Researcher: An exposed stretch of strands and loops offers greasy side chains to cover, mixed with polar groups that need hydrogen bonds once water is displaced. How does a nanobody meet both demands on large ribosomal subunit protein bL21 from Leptospira interrogans?

The target is: MYAIISVGNRQYKVTQDQEFLTEKTGKNAGESFDAKVLLFAESNNKVHIGQPELKTARVSLKVLEDVKGDKIHGYVYKRRKNYQKAWGHRQQLQKVKVVSLSAV

The starting nanobody is: QVQLVESGGGVVQPGRSLRLSCAASGFIGYINYIGWYRQAPGKQRELVASIDDFVDEINYADSVKGRFTISRDNSKNTMYLQMNSLKPEDTAVYYCATLTTYYGQFYPYWGQGTQVTVSS

Backbone model:
Amino acid sequence: MYAIISVGNRQYKVTQDQEFLTEKTGKNAGESFDAKVLLFAESNNKVHIGQPELKTARVSLKVLEDVKGDKIHGYVYKRRKNYQKAWGHRQQLQKVKVVSLSAV
Amino acid sequence: QVQLVESGGGVVQPGRSLRLSCAASGFIGYINYIGWYRQAPGKQRELVASIDDFVDEINYADSVKGRFTISRDNSKNTMYLQMNSLKPEDTAVYYCATLTTYYGQFYPYWGQGTQVTVSS
């Protein structure tokens, strides 16, 4: 059993209890939400594919925590101090867990 | 934009064979999943056969096992369904569907369908 889901502008192959990083979902840690489903493969060899979204399947994700992305590093000799202010920026991510997958 | 075009449908007598083709045109990247589906009048669409590269499986509906064979030719971006020993119950519109990867994203595509009619 697996699903292909979309969260934000990215897509993932997911299985039950899988954890992964995604961009901010607009939810706080501890909250759950449903992902857009593109494909759902049942354990009994039935595969449902969307047109483009599959609305009869449900994949529920739980936000576990907020996570900051990797820091970008680099130096320009003439502007080192000013450039370090700009390099403190990090992408805001969230760790999510697949809490349920169901078809129909 | 990717387009799927089915061909090879028609009217045949019971016991005969047909080969369906599904040609993918446009920029399609990599095809991770190929499925042939069918919908008979008044019934829900059902999976007939699939090649699933996400789990390295080829699957068939019980009603077609031993009679139908799915295949693909990646050099031509074409998928096939060989249908042998056709029965009146196989009468349906047959659709191909894919999930493709292009620049790190998955896209579902459906063909328009091709009619298969099995009757005397």

Modeller: We can compare mutations, each step building on the best design so far, the baseline. All structures and outcomes here are computed, with no experimental backing. Numbering is sequential along each chain, not by an antibody scheme.

Researcher: What does Y33K, in the binder's CDR1, do?

Modeller: Computed binding drops sharply. Tyr33 rests against the target's Leu39, Val47 and Ile49, while the lysine variant has no reliable placement. A charge probably suits this hydrophobic patch poorly.

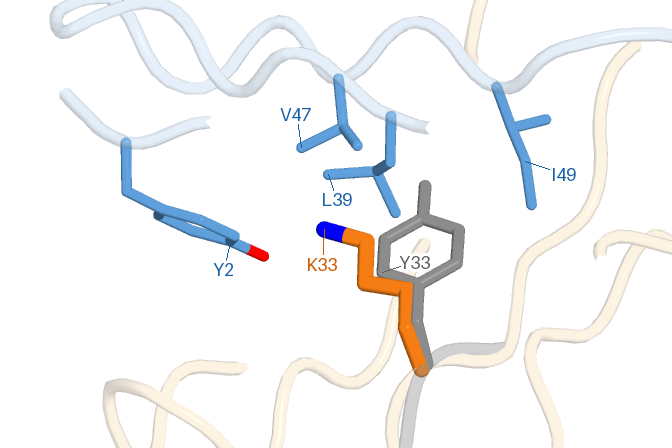
Y33K near target Leu39, Val47 and Ile49, with the old side chain gray, the new one orange and target residues blue. In every panel, a dashed line is a polar contact in that particular model; the text counts only contacts that most of the models share.

Researcher: And F54V, in CDR2?

Modeller: Predicted binding is much weaker. Phe54 lies against target Tyr2, Ile4 and Lys13, and its backbone hydrogen-bonds to Lys13. Valine gives no convincing complex, perhaps because it cannot span that surface.

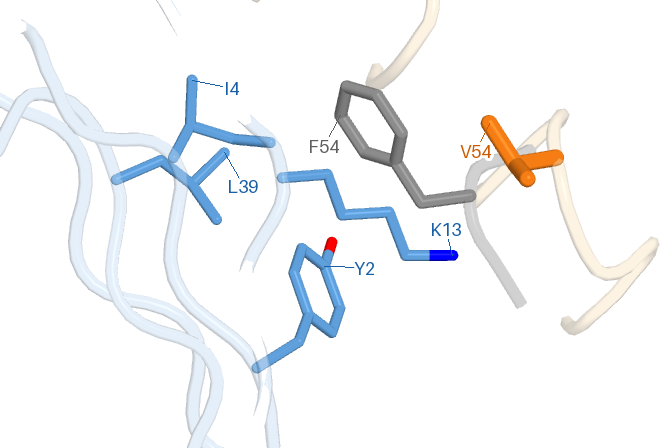
F54V beside target Tyr2, Ile4 and Lys13.

Researcher: What about Y33L?

Modeller: Computed binding goes up, and Leu33 joins the baseline. Like tyrosine, it meets target Leu39, Val47 and Ile49, so an aliphatic chain seems sufficient. Elsewhere, binder Asn59 gains a hydrogen bond to the target's Asn45 backbone, while binder Phe54 loses its backbone bond.

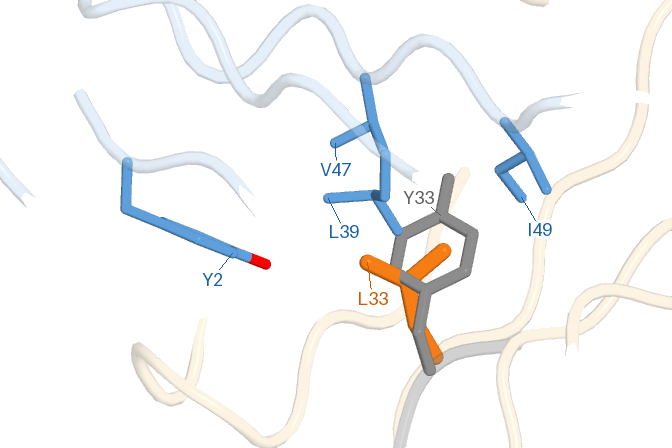
Y33L with target Leu39, Val47 and Ile49.

Researcher: How does F106L fare, in CDR3?

Modeller: It is predicted to be very harmful. Phe106 contacts target Ile4 and Gln11, with a backbone hydrogen bond to the latter. The leucine variant cannot be placed confidently. It is still hydrophobic, so its branched shape may be the difficulty.

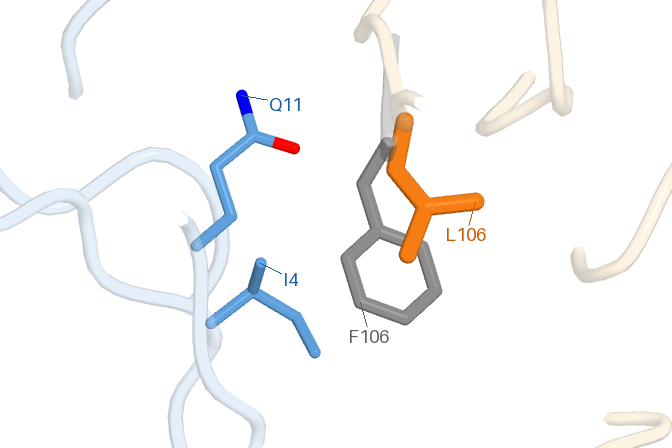
F106L beside target Ile4 and Gln11.

Researcher: What happens with D52A, in CDR2?

Modeller: The design is far less likely to bind, by the model. Asp52 both touches and hydrogen-bonds to target Tyr2. Alanine's methyl group cannot make that bond, which may be why no dependable pose emerges.

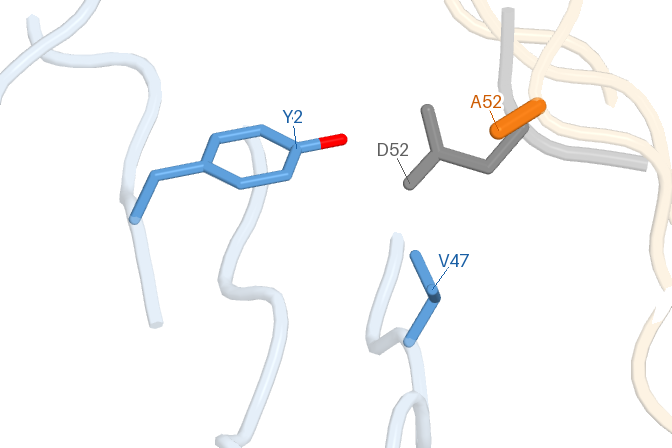
D52A near target Tyr2 and Val47.

Researcher: And F54V, now with Leu33 present?

Modeller: Predicted binding again falls steeply. The ring still covers target Tyr2, Ile4 and Lys13 in this baseline, and valine leaves the complex uncertain. Since the backbone bond is already absent, lost side-chain packing is the likelier cause.

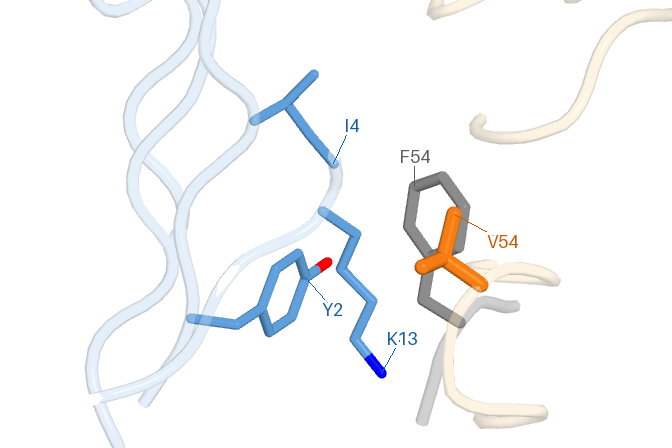
F54V with target Tyr2, Ile4 and Lys13.

Researcher: What about F54E together with A97L, in CDR3?

Modeller: That is expected to be a much weaker binder, with no trustworthy pose. Glutamate puts a charge where the ring meets target Tyr2, Ile4 and Lys13, and leucine adds bulk where Ala97 grazes target Ile49. Either could be responsible.

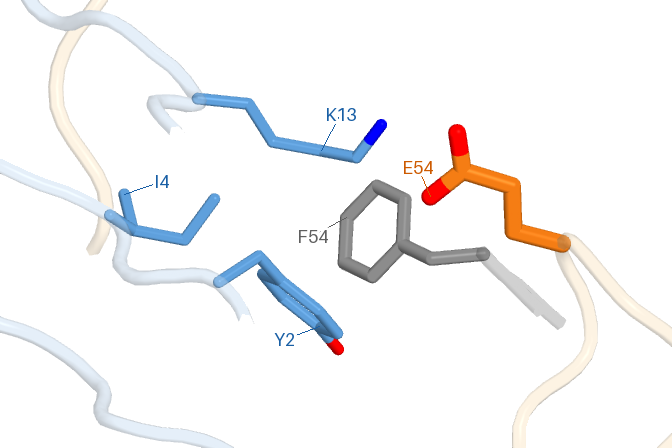
F54E near target Tyr2, Ile4 and Lys13.

Researcher: What does D52V give?

Modeller: Much weaker predicted binding, and no clear placement. Valine offers more surface than alanine, but neither side chain can hydrogen-bond to target Tyr2, suggesting that aspartate's polar group matters.

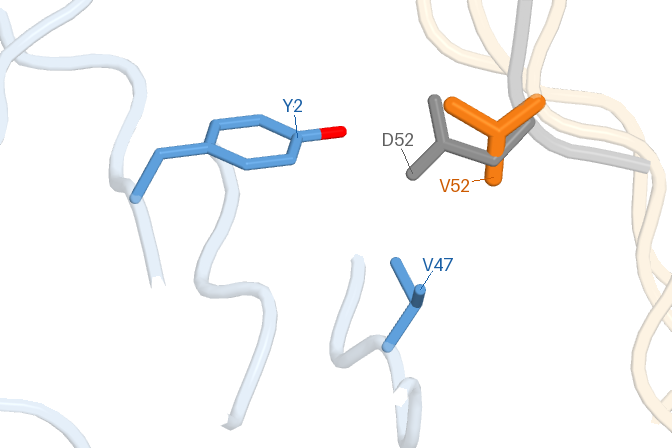
D52V beside target Tyr2 and Val47.

Researcher: And V55A, also in CDR2?

Modeller: Computed binding goes down. Val55 sits against target Tyr2, which alanine hardly reaches. Binder Trp110 gains a hydrogen bond to the target's Ile49 backbone, apparently too little to offset the lost packing.

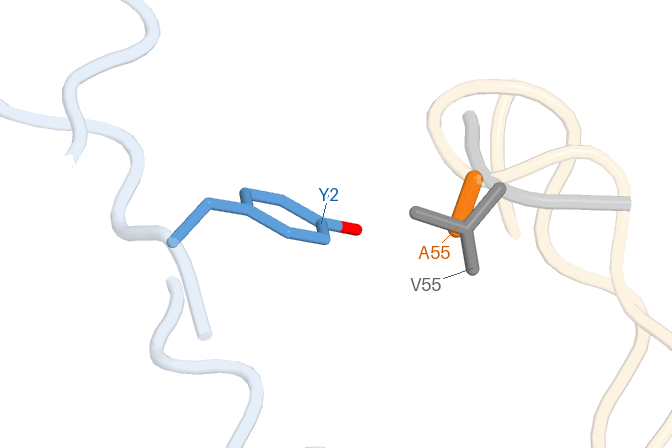
V55A next to target Tyr2.

Researcher: How does L33S compare?

Modeller: It is predicted to be very harmful. Leucine covers target Leu39, Val47 and Ile49, whereas small, polar serine only brushes Tyr2, Leu39 and Ile49, probably leaving the patch underfilled. Binder Ala97 gains contact with target Ile49, but binder Tyr37 loses it, and Asn59 loses its hydrogen bond.

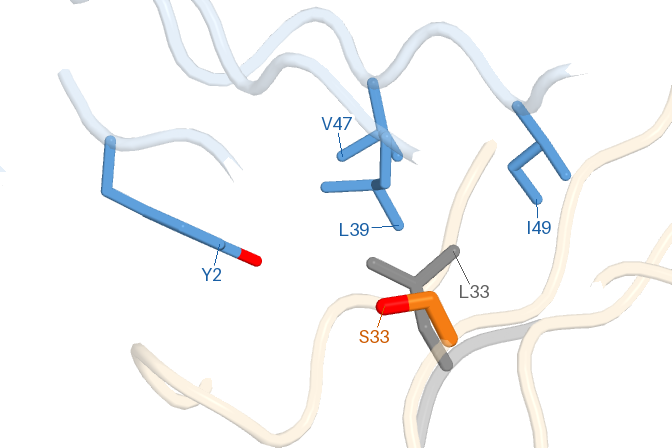
L33S among target Tyr2, Leu39, Val47 and Ile49.

Researcher: What about Q105P, in CDR3?

Modeller: By the model, binding is far less likely, and no firm pose is found. Gln105 only skims target Asn9 and Gln11 in this baseline, so its contacts don't explain the drop. Proline may distort the backbone beside binder Phe106, which bonds to target Gln11.

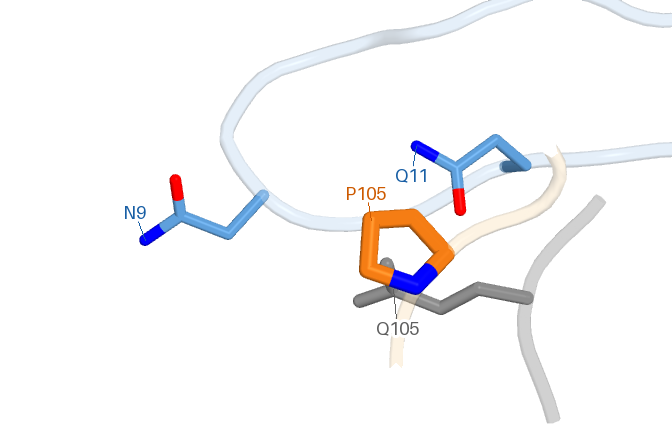
Q105P near target Asn9 and Gln11.

Researcher: And L33F?

Modeller: Predicted binding is weaker, although phenylalanine meets the same target Leu39, Val47 and Ile49. Binder Asn59 loses its hold on target Asn45, binder Leu47 trades target Lys46 for Asn45 and Val47, and binder Phe54 regains its backbone bond. The larger ring may make neighbouring residues sit less well.

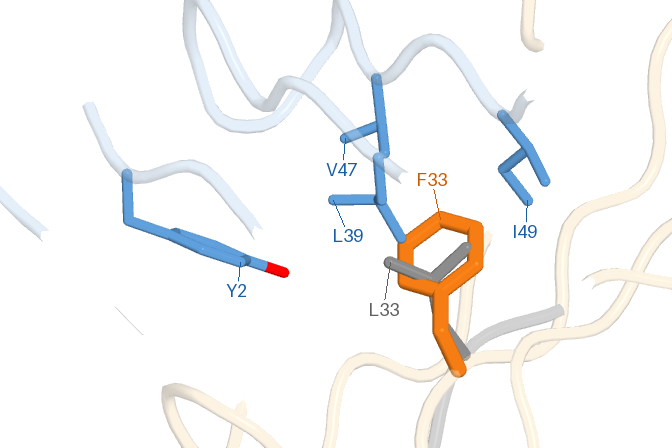
L33F with target Leu39, Val47 and Ile49.

Researcher: What comes of pairing S50T and D52G in CDR2?

Modeller: Computed binding falls a long way, leaving no reliable complex. Ser50 scarcely meets target Asn45, while glycine removes the side chain that bonds to target Tyr2. That fits the other Asp52 replacements, though this step cannot separate the two mutations.

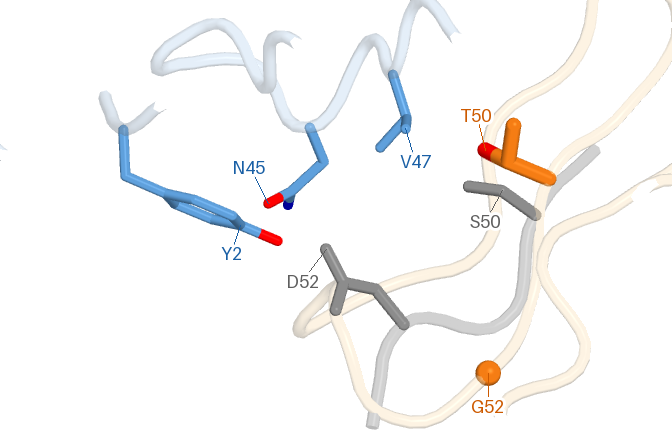
S50T and D52G near target Tyr2, Asn45 and Val47.

Researcher: What does P108I do, in CDR3?

Modeller: It is predicted to be helpful, and Ile108 is carried forward. In the baseline, proline touches the target's loop at Gly50 and Pro52. Isoleucine reaches the target's strand residues Leu38 and Ile49, plausibly a better hydrophobic match. Meanwhile, binder Leu33 loses contact with target Leu39, and binder Phe54 with target Ile4.

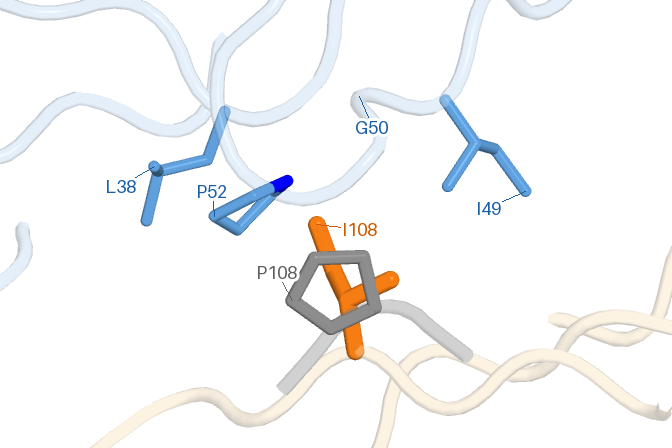
P108I with target Leu38, Ile49, Gly50 and Pro52.

Researcher: And L33V together with F106M?

Modeller: This is expected to be a stronger binder, so both enter the baseline. Val33 touches target Leu39 in place of Val47 and Ile49. Met106 keeps the ring's contacts with target Ile4 and Gln11, and the backbone bond, but gives up a contact with Lys13. Its flexible, unbranched chain may fit where leucine's does not.

Binder Phe54 also regains target Ile4, binder Ala97 settles against target Ile49, and binder Gln105 hydrogen-bonds to target Gln11, while binder Asn59 loses its hydrogen bond. Neither mutation can take the credit alone.

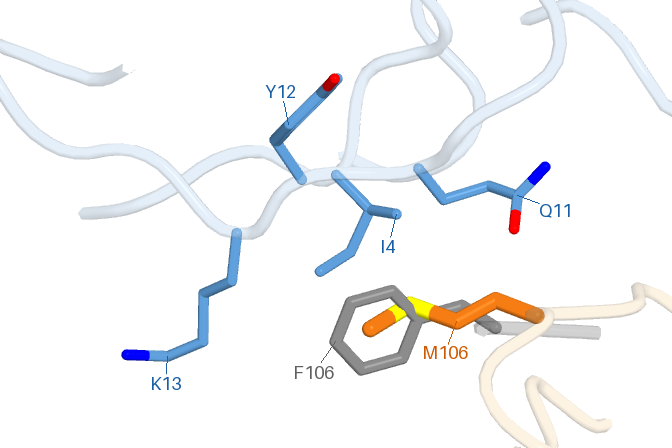
F106M beside target Ile4, Gln11 and Lys13.

Researcher: What about V55W?

Modeller: Predicted binding is much weaker, so valine stays. Val55 leans on target Tyr2, but tryptophan finds no lasting target contact. The binder shifts, and its Ile108 loses a contact that the baseline makes with target Pro52. The indole is probably too bulky for this spot.

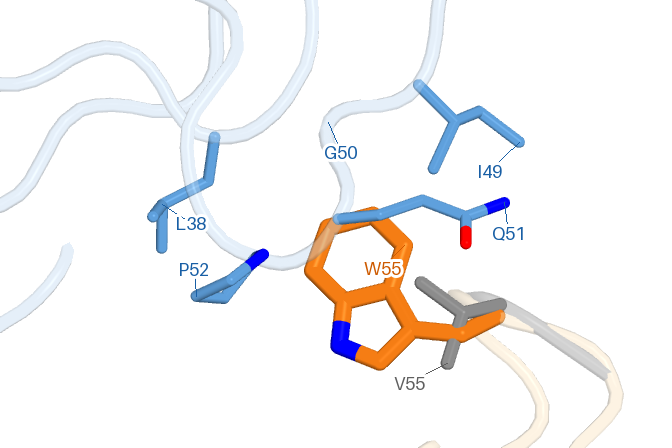
V55W, with target Leu38, Ile49, Gly50, Gln51 and Pro52 drawn.

Researcher: Which design ranks best overall?

Modeller: The one carrying Y33V, F106M and P108I relative to the start. Its predicted binding is far stronger, and its interface is modelled with confidence.

Its sequence is: QVQLVESGGGVVQPGRSLRLSCAASGFIGYINVIGWYRQAPGKQRELVASIDDFVDEINYADSVKGRFTISRDNSKNTMYLQMNSLKPEDTAVYYCATLTTYYGQMYIYWGQGTQVTVSS

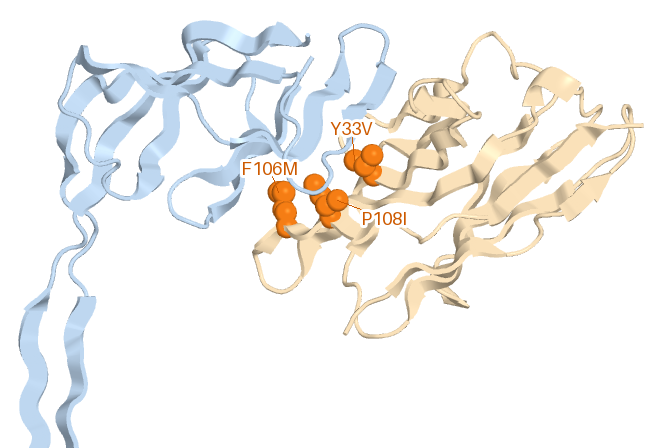
The whole final complex, with the target pale blue, the binder pale orange and side chains that differ from the start as orange spheres.

Researcher: So what does this target want from a binder?

Modeller: The predictions favor surrounding target Tyr2 with a hydrogen-bonding Asp52, an aromatic Phe54 and a compact, hydrophobic Val55. They favor aliphatic side chains over the target's Leu38, Leu39 and Ile49: isoleucine at binder position 108, and leucine at 33, or valine there when paired with Met106. At 106, methionine or phenylalanine covers target Ile4 and Gln11. The framework contributes too, with Tyr37 and Trp110 covering target Ile49 and bonding to the target backbone, though no step varies them.

The predictions argue against lysine or serine at binder position 33, and more mildly against rings there. They also disfavor removing Asp52's polar group or Phe54's ring, shrinking or greatly enlarging Val55, and placing proline at 105 or leucine at 106.